Q: The target is a CI-like repressor: MDIDRIIARIRELMDRRGMQITTLADRAGIARPAMSRLLGGKVKNPTLDTLDNIAKALEVPTRELFPPEDSEIKGYIEMDEKVIVVKSRADLERIIEGQKE

The starting nanobody, numbered sequentially, is: QVKLQESGGGLVQPGGSLRLSCASSVPISTFLFMGWYRQAPGKQRELVAGIYDTRRIYYADSVKGRFTISRDDAKNTVFLQMNSLTTEDTAVYYCNALRYSLGRISPYWGQGTQVTVSS

Structure prediction before any mutation:
Amino acid sequence: MDIDRIIARIRELMDRRGMQITTLADRAGIARPAMSRLLGGKVKNPTLDTLDNIAKALEVPTRELFPPEDSEIKGYIEMDEKVIVVKSRADLERIIEGQKE
Amino acid sequence: QVKLQESGGGLVQPGGSLRLSCASSVPISTFLFMGWYRQAPGKQRELVAGIYDTRRIYYADSVKGRFTISRDDAKNTVFLQMNSLTTEDTAVYYCNALRYSLGRISPYWGQGTQVTVSS
Repeated sequence: MDIDRIIARIRELMDRRGMQITTLADRAGIARPAMSRLLGGKVKNPTLDTLDNIAKALEVPTRELFPPEDSEIKGYIEMDEKVIVVKSRADLERIIEGQKE
Repeated sequence: QVKLQESGGGLVQPGGSLRLSCASSVPISTFLFMGWYRQAPGKQRELVAGIYDTRRIYYADSVKGRFTISRDDAKNTVFLQMNSLTTEDTAVYYCNALRYSLGRISPYWGQGTQVTVSS
């Protein structure tokens, strides 16, 4: 579990909703000092219950707190007036790095 | 609103060093990729160095061993340490970030910072 990436996702979701740390803590049922420690990176092993409560407070599925898996990177990128289909993380890396196949 | 601001460019003698910074208005952990491109006059923009959300790092062959990319998530900043500079490194350096959302990978660019290597 990469806790730093999970924290970053939580902060991103908070920013999208204009939600302050105190509001998140209150909605998640987590003491405000405990939430501050968690978002400050002082908690290395949050429980799944804790993450689930945070996700519920942010009104997202719990998986949205986790970074995308390689199989979840499918879509497109717009570059230089072109639309390039991206089929995987490896495909994205080849596109970005150019002639590395 | 994602905003990227480069700093640290300037004039330096061959063999010198510069450190570029790219500050983001949003947490950099939200990006799949942050990187530095450069464009010299009359040349195509080229990727110089990049760091993925997985922390895998890419360097162009022309800068390997001389340039180091790093990130500081607490400062929402990516750095490019450029050592042993030559006149061939003269270019405008652009910060780039890629953000994934709902099947779309959106690129964001800074305005660029000039690096000039001249005696």

A: Every structure and effect on binding described here comes from computation rather than experiment.

Q: Is Arg56Trp, in the binder's CDR2, predicted to favour or disfavour binding?

A: It disfavours predicted binding. Arg56 forms salt bridges with target Glu93 and Glu97, whereas the mutant cannot be placed reliably. A bulky, neutral ring probably suits this acidic patch poorly. The starting sequence remains the working design.

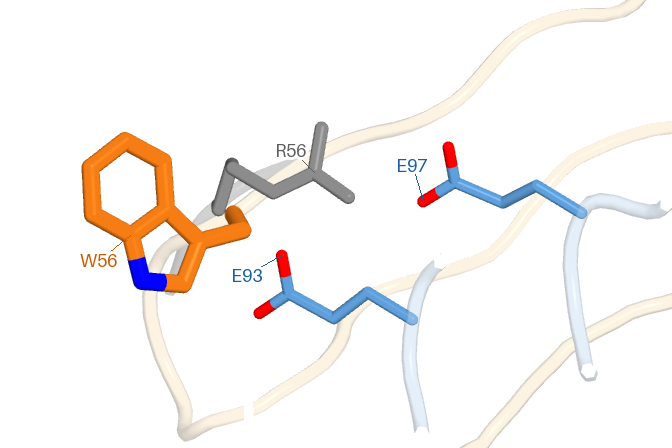
Arg56Trp on the earlier pose beside Glu93 and Glu97, with the old side chain gray, the new one orange and target residues blue. Dashes in these pictures mark polar contacts in a single prediction; a bond that most other predictions lack is treated as absent in the text.

Q: What affinity change is expected for Ser29Thr in CDR1?

A: None to speak of is expected. Serine grazes target Ala8 and threonine grazes Arg5, suggesting a peripheral position. Binder Leu102 also meets target Glu64, but the substitution is not kept.

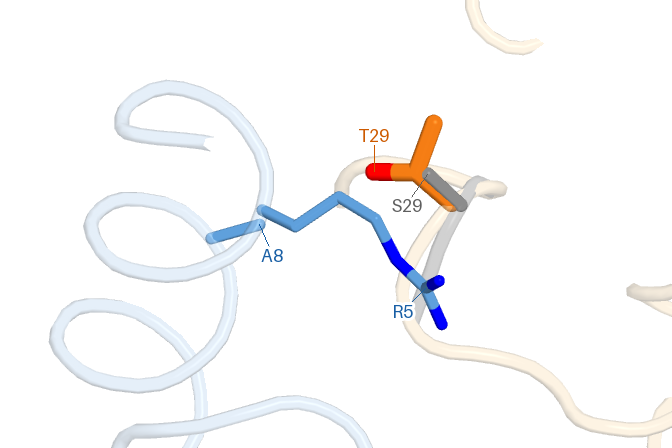
Ser29Thr near target Arg5 and Ala8, with the old binder overlaid on the new pose.

Q: Is Tyr52Val/Gly103Arg/Ile105Leu a predicted improvement or regression?

A: A large predicted regression. In CDR2, Tyr52 lies against target Glu93, Ile96 and Glu97, hydrogen-bonding to the last. In CDR3, Gly103 and Ile105 pair with the backbone of target Tyr76, and Ile105 nestles against Ile77, Val86 and Leu92. The mutant has no dependable placement, and the blame cannot be divided.

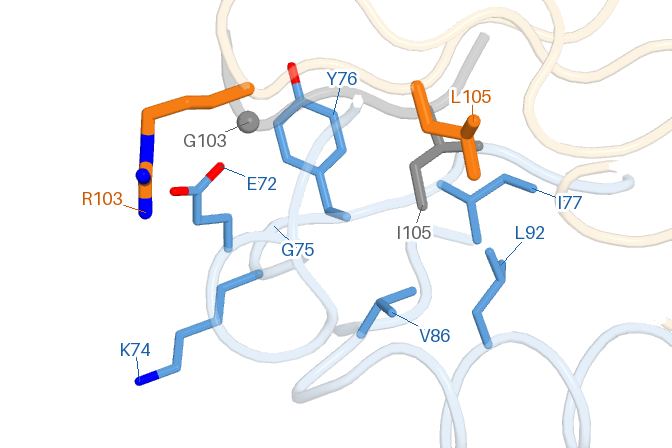
Ile105Leu and Gly103Arg on the earlier pose, near target Tyr76, Ile77, Val86 and Leu92.

Q: How does Val26Ser in CDR1 affect the modelled bound state?

A: It is essentially unaltered. Neither side chain keeps in touch with the target, so the change in polarity seems to matter little. Valine stays.

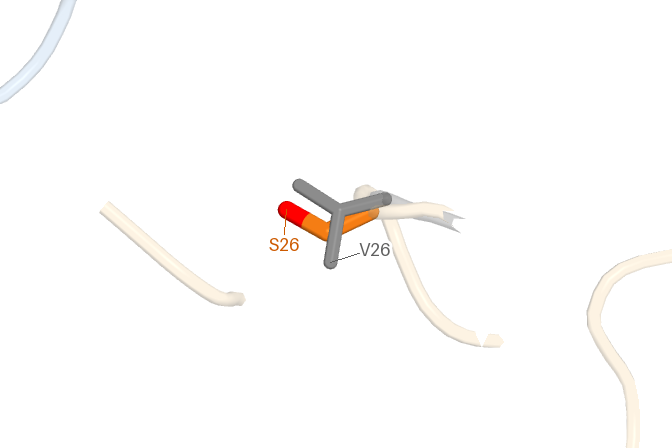
Val26Ser with the old binder overlaid on the new pose and no target residue close enough to draw.

Q: Does Tyr100Leu in CDR3 favour or disfavour binding?

A: Neither, by prediction. Tyrosine rests on target Pro68 and hydrogen-bonds to the backbone of Glu72 and Lys74; leucine only brushes Glu72, Ile73 and Lys74. Target Leu92 meanwhile trades binder Ile105 for Leu32. The tyrosine's hydrogen bonds appear dispensable, though the working design is unchanged.

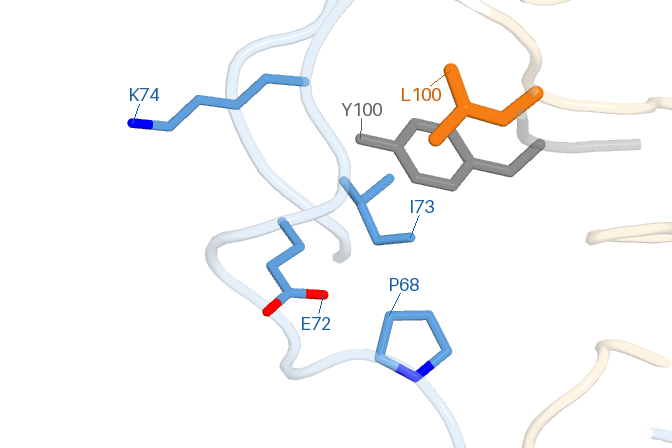
Tyr100Leu beside target Pro68, Glu72, Ile73 and Lys74.

Q: What is the expected affinity change for Gly103Lys?

A: The prediction shows hardly any. Lysine preserves the backbone hydrogen bond to target Tyr76, an interaction that needs no particular side chain. Glycine stays.

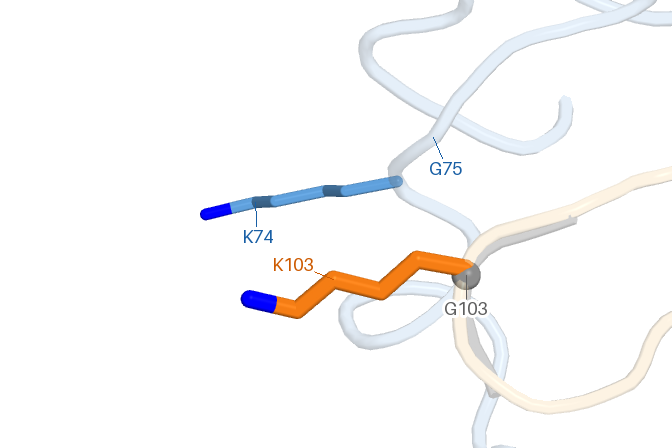
Gly103Lys near target Lys74 and Gly75, with the old binder overlaid on the new pose.

Q: Is Arg99Leu/Tyr100Leu/Ser101Arg, all in CDR3, an improvement or a regression?

A: Neither; it is predicted to perform on par. Arg99 has a salt bridge to target Glu12 but sits near the like-charged Arg16, and Ser101 skims Arg16. Neither replacement holds a contact, and Leu100 again touches its loop only lightly. The binder repositions, with its Leu32 replacing Ile105 against target Leu92. Nothing is carried forward.

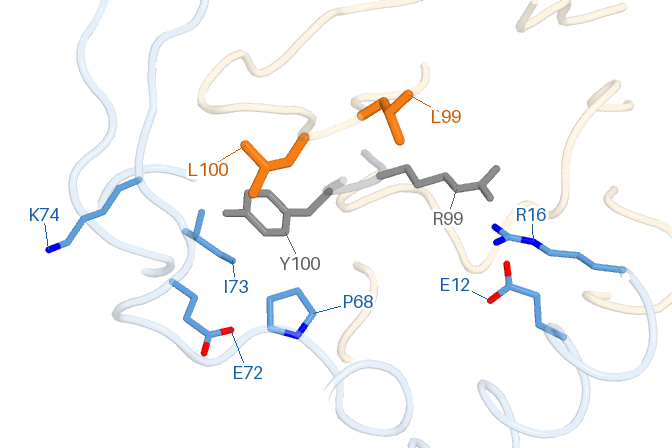
Tyr100Leu and Arg99Leu near target Glu12, Arg16, Pro68 and Ile73.

Q: What does Arg99Ser do to the bound state?

A: Its computed stability is about the same. Serine scarcely reaches target Glu12, so losing the salt bridge may be offset by relieving repulsion from Arg16. Binder Ser101 also gains a hydrogen bond to target Arg9, and Leu102 engages Glu64. The mutant is set aside.

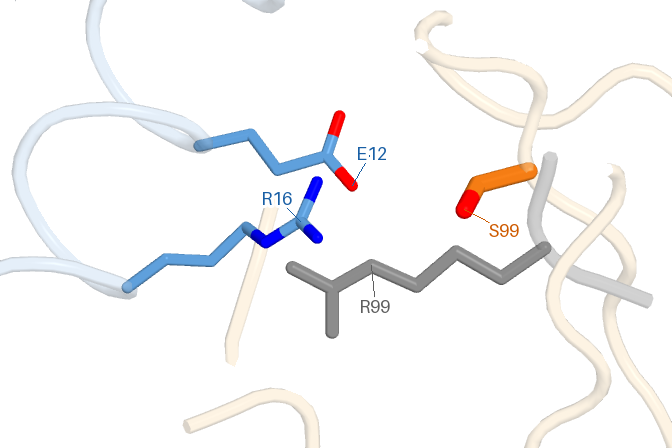
Arg99Ser beside target Glu12 and Arg16.

Q: Does Tyr58His in CDR2 favour binding or disfavour it?

A: It is predicted to do neither. Both rings lean on target Glu97. Histidine adds a hydrogen bond, perhaps worth little in competition with water. Tyrosine stays.

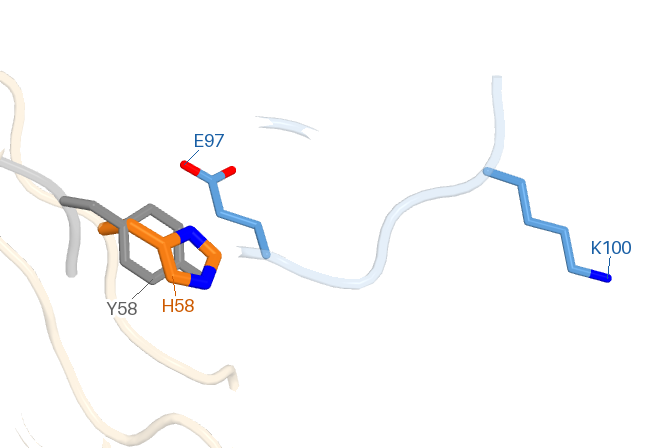
Tyr58His near target Glu97 and Lys100.

Q: What affinity change is expected for Tyr52Arg?

A: A large predicted decrease, with no trustworthy model of the complex. Arginine might seem to suit target Glu93 and Glu97, but tyrosine also covers the hydrophobic Ile96. Its ring probably provides a fit that a flexible, charged chain cannot.

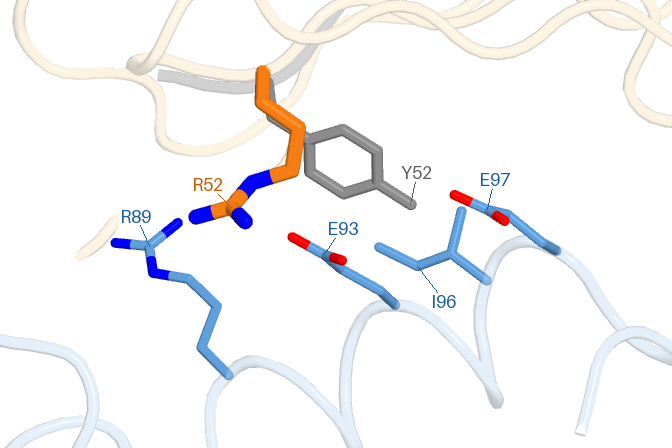
Tyr52Arg on the earlier pose, among target Arg89, Glu93, Ile96 and Glu97.

Q: How does Leu32Phe/Tyr52Ser/Asp53Asn compare with the working design?

A: It is a large predicted regression. Leu32 in CDR1 touches target Ile73, and Asp53 in CDR2 forms salt bridges with Arg5 and Arg89. The mutant finds no convincing position. Removing both that charge and the Tyr52 ring could explain this, but no substitution is isolated.

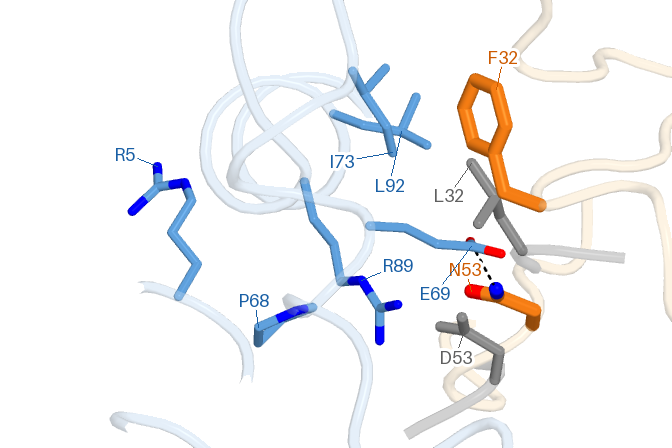
Leu32Phe and Asp53Asn near target Arg5, Ile73, Arg89 and Leu92.

Q: How would you characterise the impact of Val26Ser/Tyr100Phe/Leu102Gly?

A: The modelled bound state is stabilised, and this becomes the working design. Phe100 gives up the hydroxyl's hydrogen bonds and lies against target Pro68, Glu72 and Ile73. Positions 26 and 102 have no lasting contacts before or after. Val26Ser alone is neutral, which points toward the CDR3 pair, perhaps through better ring packing or a freer loop, without crediting either.

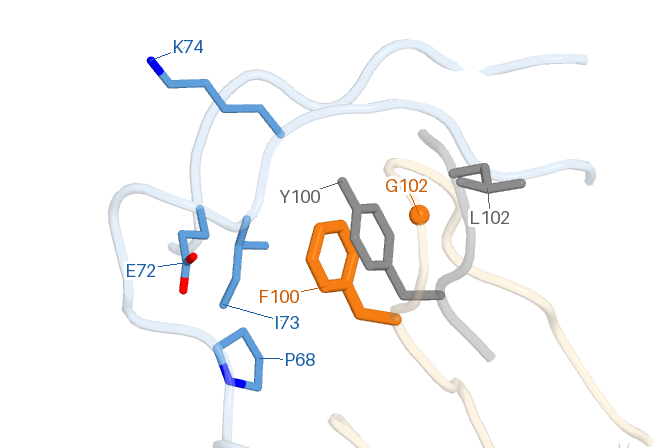
Tyr100Phe and Leu102Gly near target Pro68, Glu72, Ile73 and Lys74.

Q: Does Gly103Arg favour or disfavour binding in this background?

A: Neither, as computed, so it is not kept. The backbone bond to target Tyr76 survives. Binder Phe100 gains contact with Lys74, while Pro27 and Thr30 leave Ala8 and Arg99 stops packing against Glu12. This tolerance suggests that the earlier triple containing Gly103Arg suffers from its other substitutions.

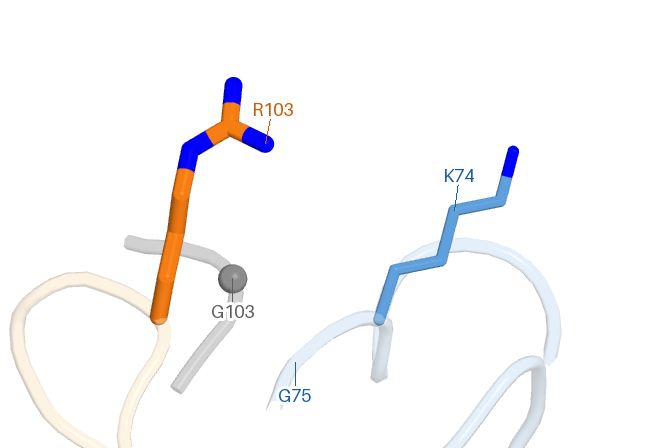
Gly103Arg near target Lys74 and Gly75.

Q: What is the expected affinity change for Tyr52Leu/Asp53Trp/Thr54Ile?

A: A large decrease is expected, and the binding position becomes uncertain. These hydrophobic CDR2 residues cannot reproduce Tyr52's hydrogen bond to target Glu97 or Asp53's salt bridges to Arg5 and Arg89. Thr54, which rests against Arg89, changes too, so individual costs are unknown.

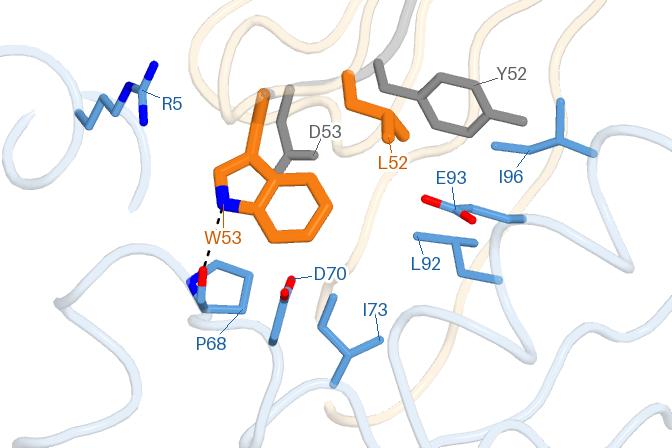
Asp53Trp and Tyr52Leu near target Arg5, Glu93 and Ile96.

Q: Is Thr54Lys an improvement or a regression?

A: It is predicted to be on par. Lysine still touches target Arg89 and adds a salt bridge to Asp70, but repulsion from Arg89 may cancel the benefit. Binder Arg104 also gains a hydrogen bond to target Tyr76. Threonine stays.

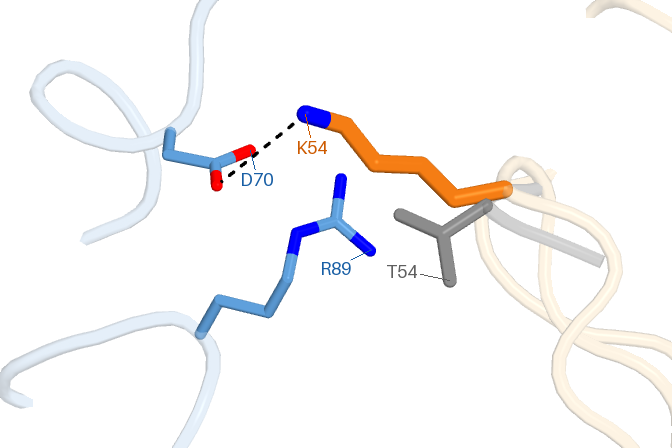
Thr54Lys beside target Asp70 and Arg89.

Q: What is the impact of Pro27Glu/Thr30Tyr/Tyr52His on the bound state?

A: It is destabilised in the prediction. In CDR1, Pro27 and Thr30 both touch target Ala8; Glu27 loses contact and Tyr30 meets Arg9 instead. His52 retains Glu93 and the hydrogen bond to Glu97 but misses Ile96. Binder Arg99 also loses its hold on Glu12. Any of these losses could contribute.

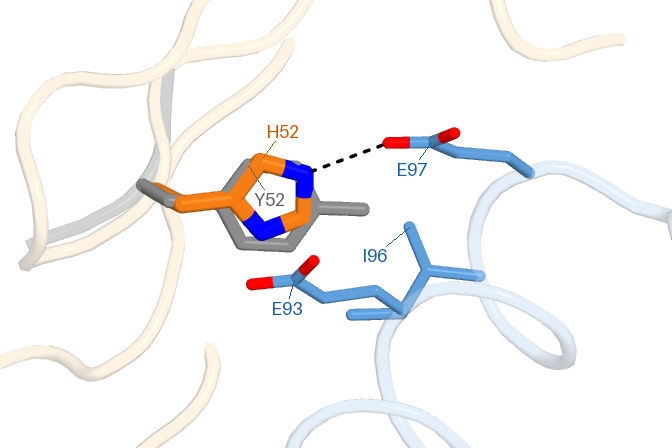
Tyr52His beside target Glu93, Ile96 and Glu97, with the old binder overlaid on the new pose.

Q: Does Gly103Ser favour or disfavour binding?

A: It makes little predicted difference. Serine keeps the backbone bond to target Tyr76 and also rests against that residue. As the binder shifts, its Phe100 reaches Lys74, but Pro27 and Thr30 leave Ala8, and Leu32 leaves Ile73. Glycine stays.

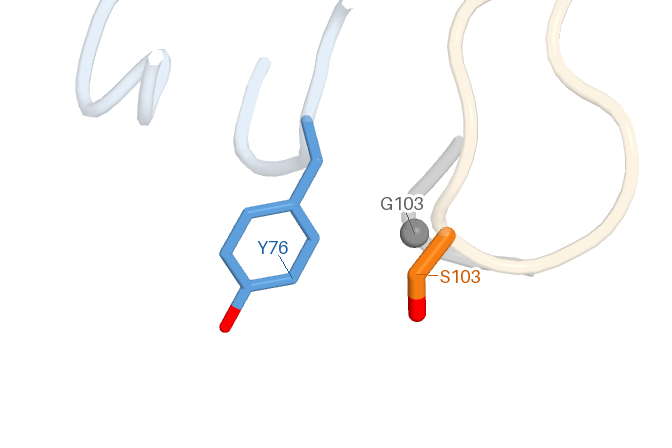
Gly103Ser beside target Tyr76, with the old binder overlaid on the new pose.

Q: What affinity change is expected for Arg99Leu on its own?

A: A predicted increase, making this the working design. Leucine lies against target Glu12 and Arg16, giving up the salt bridge but also the charge conflict. New hydrogen bonds join binder Ser26 to Asp15, the Phe100 backbone to Arg9, and Ser101 to Glu64, while the Gly103 bond to Tyr76 and the Arg104 salt bridge to Glu78 disappear. Serine here, and leucine within the earlier triple, are neutral, so the gain probably needs nonpolar packing and suitable neighbours as well as charge removal.

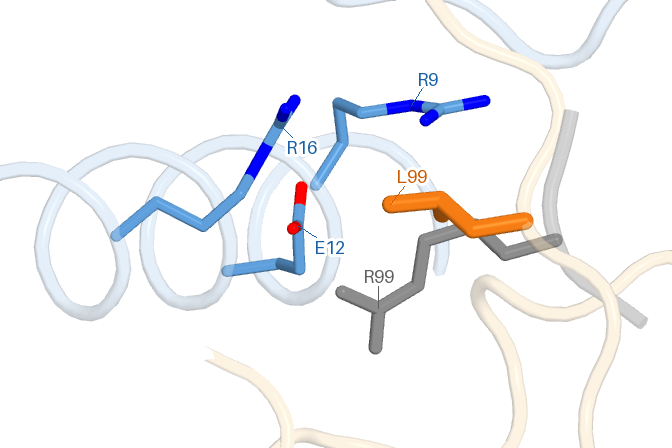
Arg99Leu beside target Arg9, Glu12 and Arg16.

Q: Is Thr30Val an improvement or a regression?

A: A large predicted improvement, and it is kept. Threonine touches target Ala8, whereas valine fits against Ala8, Arg9 and Glu12. Replacing a hydroxyl with a methyl preserves the shape and probably makes the side chain easier to bury against this helix. Binder Val2 also gains contact with Glu12, and Leu32 with Leu92.

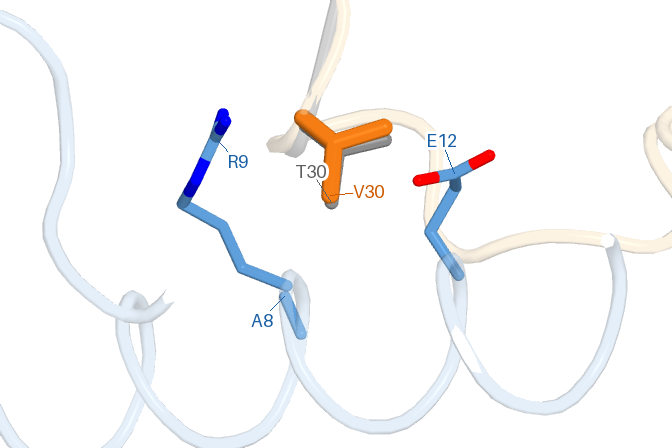
Thr30Val beside target Ala8, Arg9 and Glu12.

Q: Which design is best overall?

A: The one carrying Val26Ser/Thr30Val/Arg99Leu/Tyr100Phe/Leu102Gly, predicted to bind far better than the start, with a confidently modelled interface: QVKLQESGGGLVQPGGSLRLSCASSSPISVFLFMGWYRQAPGKQRELVAGIYDTRRIYYADSVKGRFTISRDDAKNTVFLQMNSLTTEDTAVYYCNALLFSGGRISPYWGQGTQVTVSS

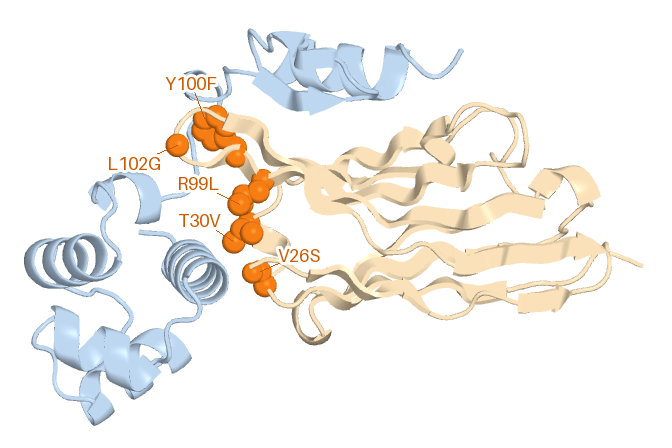
The final complex, with the target pale blue, the binder pale orange and side chains that differ from the start as orange spheres.

Q: What does this target want from a binder?

A: The predictions favour modest nonpolar side chains, Val30 and Leu99, against the target helix bearing Ala8, Arg9 and Glu12. Although rich in charges, that surface appears to reward packing against the carbon portions of its side chains. Binder Ser26 and Ser101 add hydrogen bonds nearby.

In CDR2, they favour keeping Tyr52 over target Glu93, Ile96 and Glu97, and a positive Arg56 facing those glutamates. Acidic Asp53 complements target Arg89, though it is never changed alone.

The favoured design also sets Phe100 against target Pro68 and Ile73, pairs the Ile105 backbone with Tyr76, and covers Ile77, Val86, Leu92 and Ile96 with hydrophobic Leu32, Phe33, Leu47, Leu98 and Ile105. Binder positions 29, 54, 58 and 103 tolerate the single substitutions tried, without gain.

The predictions argue against replacing Tyr52, since every mutant that does so fares worse, and against trading Arg56 for a bulky neutral ring. They also suggest little reward for a salt bridge that brings a like charge close by.